The target was the bacterial toxin YdaT domain-containing protein from Enterobacterales.

Target sequence: MEIKHEHLRDALRGWATELTQRTVTAEITRAYFALDLNRPHLERIEQADGTVDFDAWRNNKQRIFRWLDSDTERARQKIRLLQPAILAALPAELRARLVAGTSISYLAIRALKEHQDVVAAALLNASRVDFERECDEAERSLRELRQAYSALH

Starting minibinder sequence: MKAKKYKKLKNLLEELIEKLKEAYNLVSDELKKDIEKMIKTFKKILDKLKSEYSDGDSHSPISDDILDFISYYLRQEEFILDLVLKEKKKK

Nothing here was measured in an experiment: all structures and effects on binding were computational predictions.

## Design 1: F42E

The change F42E, in helix 2 of the binder, was predicted to strengthen binding. The phenylalanine had rested against target Q116, and the glutamate kept that contact, while binder E87 gained a hydrogen bond to target H153 elsewhere. A polar side chain may have suited the glutamine's amide better than a hydrophobic ring did. This design became the running best.

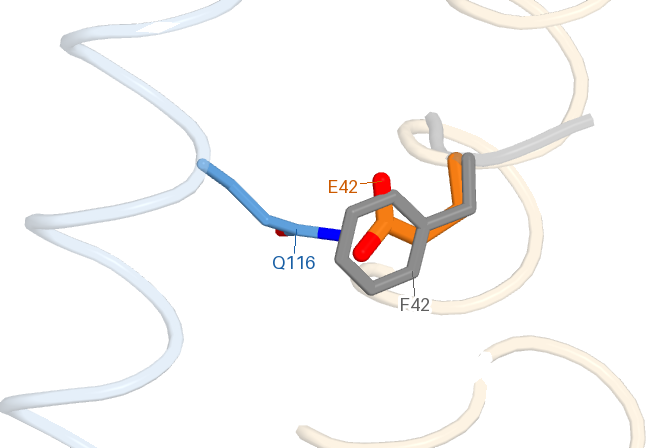
F42E is shown beside target Q116, with the old side chain in gray, the new one in orange and the target in blue. In every panel, a dashed line is a polar contact in that particular model; the description keeps to bonds found in a majority of the models.

## Design 2: K91N

Adding K91N to the running best left predicted binding about the same. Neither lysine nor asparagine made a lasting target contact from this position at the binder's C terminus. The hydrogen bond from binder E87 to target H153 disappeared at no evident cost, which suggested that it contributed little. K91 was retained.

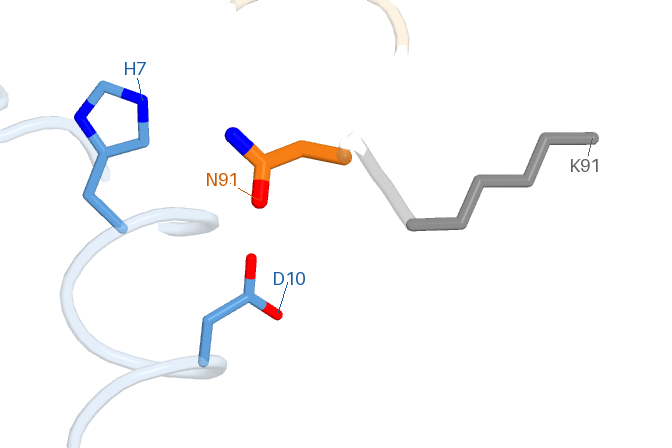
K91N is shown with target H7 and D10, the old binder superimposed on the new pose.

## Design 3: T41N

T41N, in helix 2, produced neither a predicted gain nor a loss. Threonine and asparagine both lay against target Q116, so one small polar side chain apparently served as well as the other. The change was not carried forward.

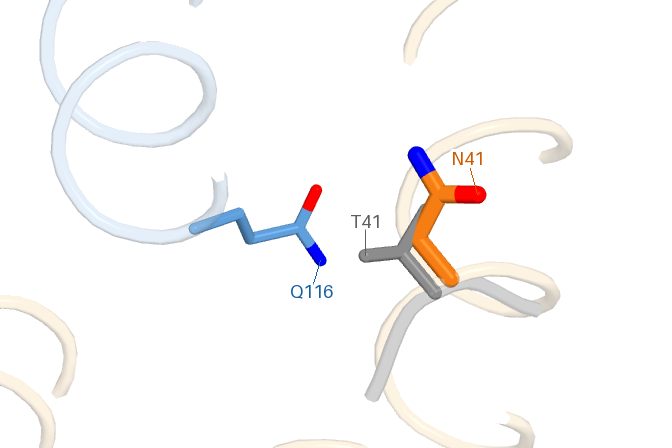
T41N is shown beside target Q116.

## Design 4: K90W

With K90W, the design was about as good a predicted binder as the running best. The lysine, in the binder's terminal loop, had only grazed target H153, and the tryptophan only grazed target R97. Binder E87 again lost its hydrogen bond to target H153. A large aromatic ring generally helps when it can be buried, and this one seemed to find no such site. K90 stayed.

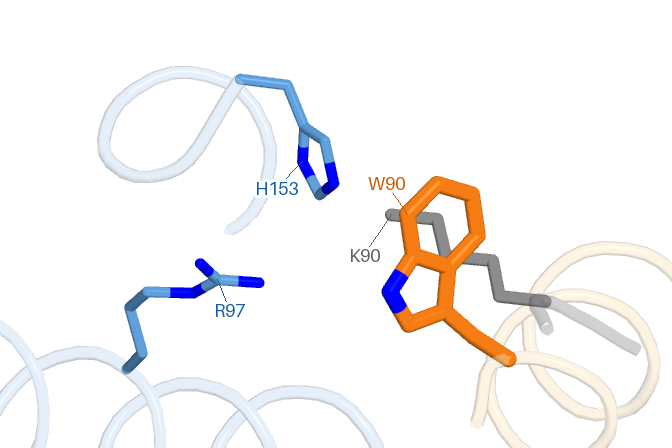
K90W is shown with target R97 and H153.

## Design 5: I70Y

I70Y, in helix 3, was predicted to weaken binding greatly. The isoleucine had nestled against target V119 and L123, a hydrophobic patch well matched to an aliphatic side chain. The tyrosine design could not be placed reliably on the target, so its contacts were unknown. Plausibly, the longer ring and its hydroxyl did not fit the space that isoleucine had filled. The change was discarded.

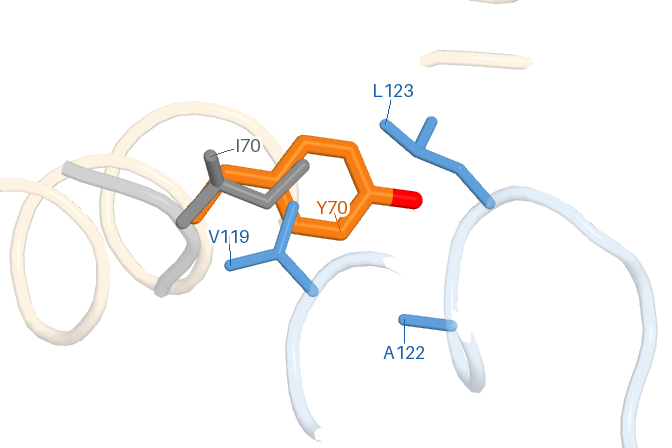
I70Y is shown with target V119, A122 and L123.

## Design 6: Q76N

Q76N gave a better predicted binder. In the running best, this helix 3 glutamine touched target H115 without the hydrogen bond it had made in the starting design. Asparagine both touched the histidine and hydrogen-bonded to it. It carries the same amide on a side chain shorter by one methylene, which may have held the group in a better position with less flexibility. The running best now contained F42E and Q76N.

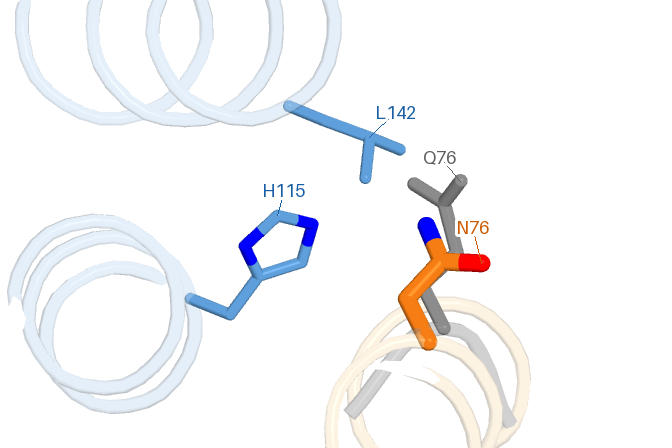
Q76N is shown with target H115 and L142.

## Design 7: K91D

Reversing the charge of the binder's terminal side chain with K91D made no appreciable difference to predicted binding. The lysine had brushed target H7 in the running best, whereas the aspartate had no consistent partner. The position was probably too exposed for its charge to matter, and the change was dropped.

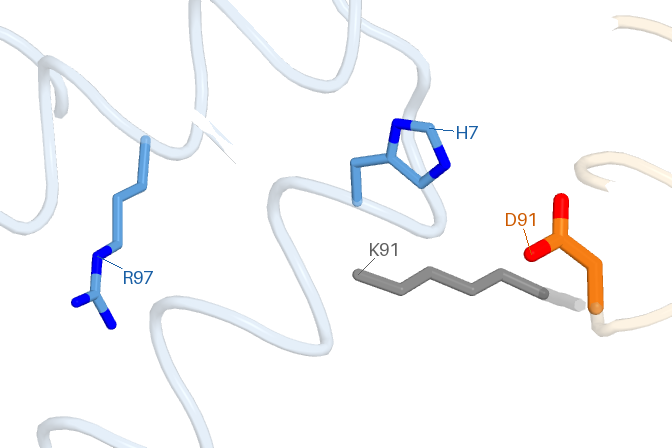
K91D is shown with target H7 and R97.

## Design 8: D34Q

Predicted binding held steady with D34Q, in helix 2. Aspartate and glutamine each leaned against target I109. An isoleucine side chain offers neither a charge nor a hydrogen-bonding group, so exchanging a carboxylate for an amide presumably had little to improve there. The running best kept D34.

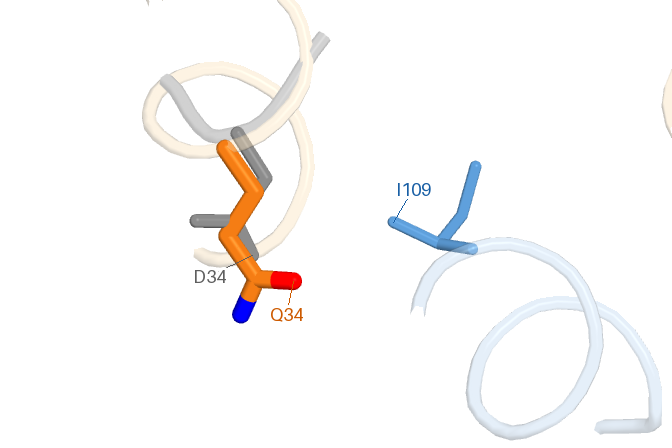
D34Q is shown beside target I109.

## Design 9: K88R

K88R, near the end of helix 3, was neutral for predicted binding. The lysine had hydrogen-bonded to target S105 while sitting near target K4, another positive residue. Arginine made only a glancing contact with S105. Losing the hydrogen bond may have been offset by relief from the repulsion, or both may have been minor. The change was set aside.

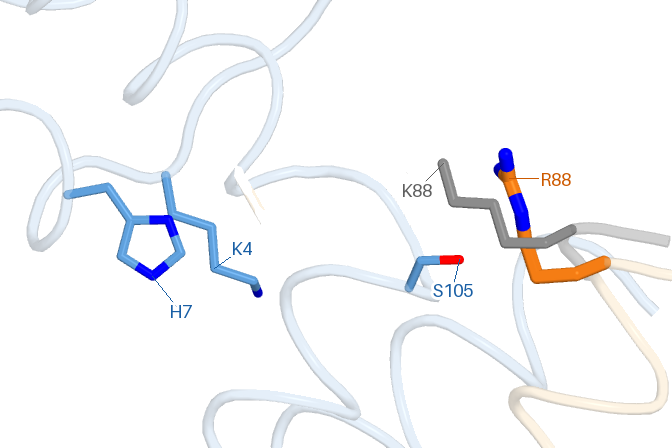
K88R is shown with target K4, H7 and S105.

## Design 10: M38W

M38W caused a large predicted loss in binding. From helix 2, the methionine had reached target I109, L112, K113 and Q116, and its backbone had hydrogen-bonded to Q116. Tryptophan kept all of these except the contact with K113. The disturbance also spread: binder I35 lost contact with target I109, and binder L81 with target L112.

The rigid indole probably acted as a wedge, holding neighboring hydrophobic side chains away from the target. A new hydrogen bond from binder E42 to target Q116 did not compensate, and the change was rejected.

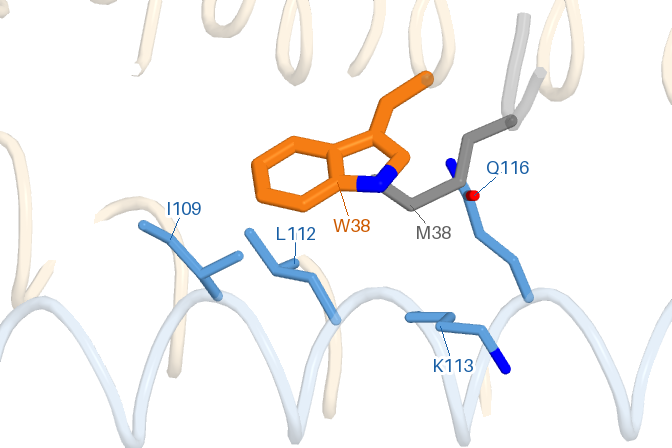
M38W is shown with target I109, L112, K113 and Q116.

## Design 11: E30S

E30S, near the start of helix 2, left predicted binding essentially unchanged. The glutamate had been close to the similarly charged target E2. Serine removed that pairing and only skimmed target K4, E6 and H7. Water screens exposed charges well, so the repulsion may have been weak from the outset. E30 remained in the running best.

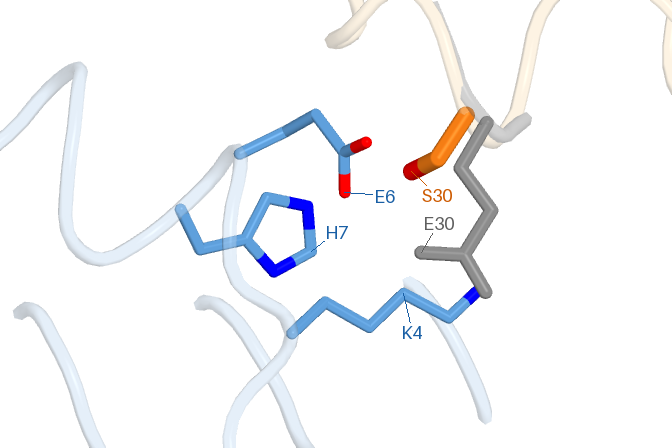
E30S is shown with target K4, E6 and H7, the old binder overlaid on the new pose.

## Design 12: M38L

M38L brought a predicted gain in binding. Leucine preserved the methionine's contacts with target I109, L112 and K113 and the backbone hydrogen bond to Q116, but no longer pressed against Q116. Other contacts with that glutamine shifted as well. Binder E42 went from lying against it to hydrogen-bonding with it, binder I45 came into contact with it, and binder E77 lost a hydrogen bond to its backbone.

The E42 hydrogen bond had also appeared with tryptophan, so it was no guarantee of improvement. More likely, compact leucine fitted the hydrophobic surface better than flexible methionine, without displacing its neighbors as tryptophan seemed to. M38L joined F42E and Q76N in the running best.

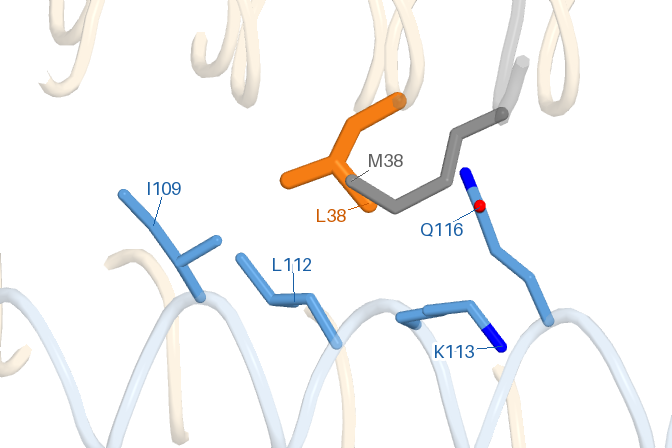
M38L is shown with target I109, L112, K113 and Q116.

## Design 13: K91N

K91N, repeated on the updated running best, again had no clear effect on predicted binding. Neither terminal residue held a persistent contact with the target. Binder L38 picked up a contact with target Q116, far along the chain from the change, but with no apparent benefit. The lysine was kept.

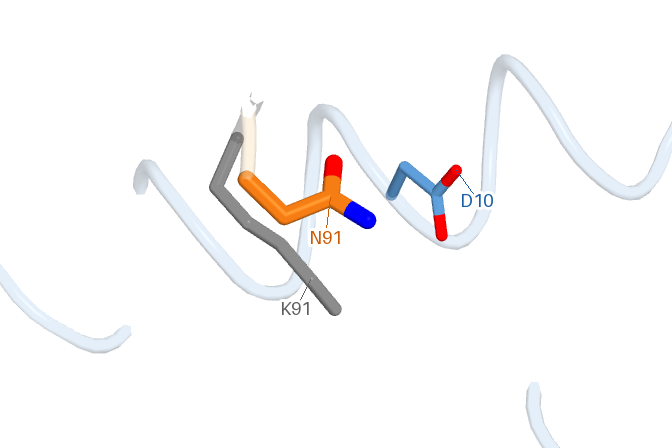
K91N is shown with target D10, the old binder superimposed on the new pose.

## Design 14: I45L

I45L, in helix 2, yielded a comparable predicted binder. Leucine retained the isoleucine's contacts with target Q116 and V119 and also reached A120, while binder E42 settled back against Q116. The two side chains are alike in size and hydrophobicity, and they apparently covered this patch equally well despite the added contacts. The running best kept I45.

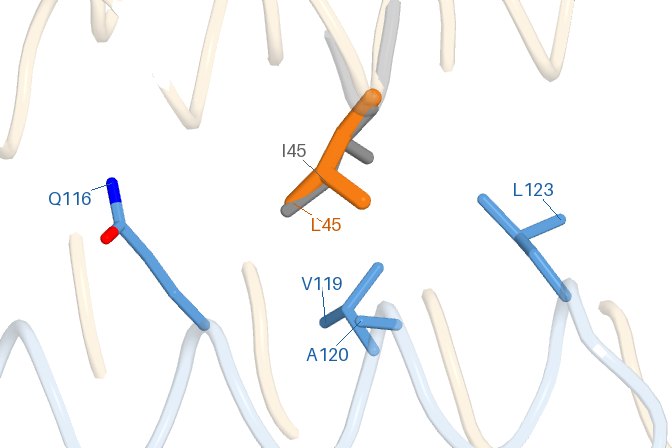
I45L is shown with target Q116, V119, A120 and L123, the old binder overlaid on the new pose.

## Design 15: E77R

E77R made a far poorer predicted binder. The glutamate, in helix 3, had lain against target L112 and H115. Arginine touched both and added Q116, while binder F79 lost its contact with target R146. These contacts did not by themselves explain so large a loss. A longer, positive side chain may have crowded the middle of the interface or suited its electrostatics poorly, but this change could not separate size from charge. E77 was retained.

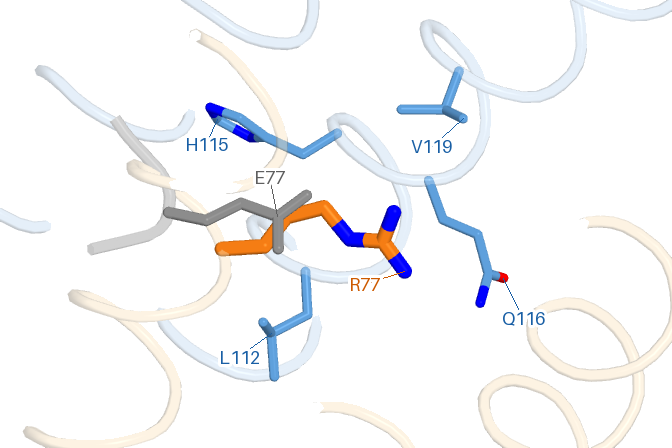
E77R is shown with target L112, H115, Q116 and V119.

## Design 16: T41N

T41N, now made in the presence of L38 and N76, left predicted binding level with the running best. This time the asparagine hydrogen-bonded to target Q116, where the threonine had simply rested against it. An exposed hydrogen bond largely replaces bonds to water, which could explain why asparagine offered no advantage with or without one. The change was not adopted.

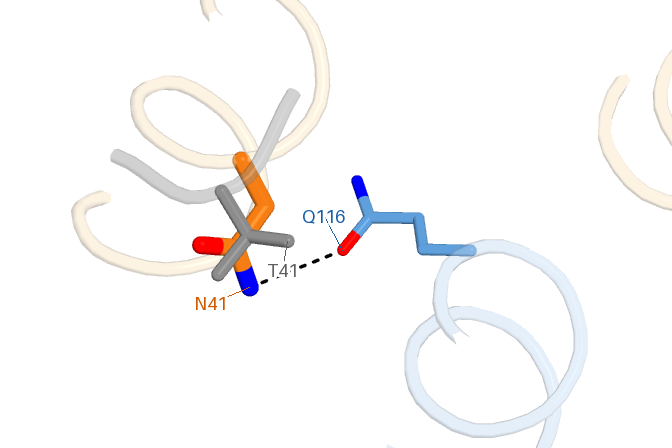
T41N is shown next to target Q116.

## The final design and what the predictions favored

Design 12 was the best overall. It carried M38L, F42E and Q76N and was a far better predicted binder than the starting design.

Final sequence: MKAKKYKKLKNLLEELIEKLKEAYNLVSDELKKDIEKLIKTEKKILDKLKSEYSDGDSHSPISDDILDFISYYLRNEEFILDLVLKEKKKK

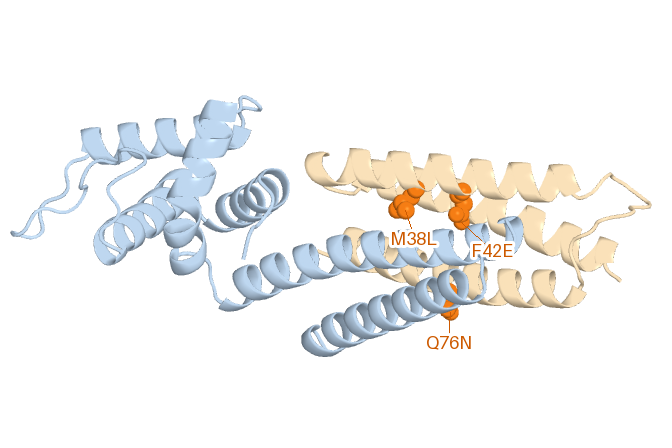
The final complex is shown with the target in pale blue, the binder in pale orange and the side chains that differ from the start as orange spheres.

In the confidently modelled final complex, binder helices 2 and 3 lay along the target helix that includes S105 through L123. Binder L31, I35 and L38 gathered around target I109, binder L38, I80 and L81 around target L112, and binder I45, I70 and L74 around target V119. Binder F69, Y73, F79, I80 and L83 extended this largely hydrophobic surface to target residues between F131 and Y149. Most of these binder positions were never varied, so their importance was inferred from the structure alone.

Where the hydrophobic surface was tested, the predictions favored medium-sized aliphatic side chains: leucine at binder position 38, isoleucine at 70, and either at 45. Around target H115 and Q116 they favored polar partners, with asparagine at binder position 76 for the histidine and glutamate at 42 for the glutamine, and with glutamate kept at 77. The changes tried at binder positions 30, 34, 41, 88, 90 and 91 made little predicted difference. The choices to avoid, according to the predictions, were bulky aromatic rings at 38 and 70 and arginine at 77, each of which put a larger side chain into the center of the interface.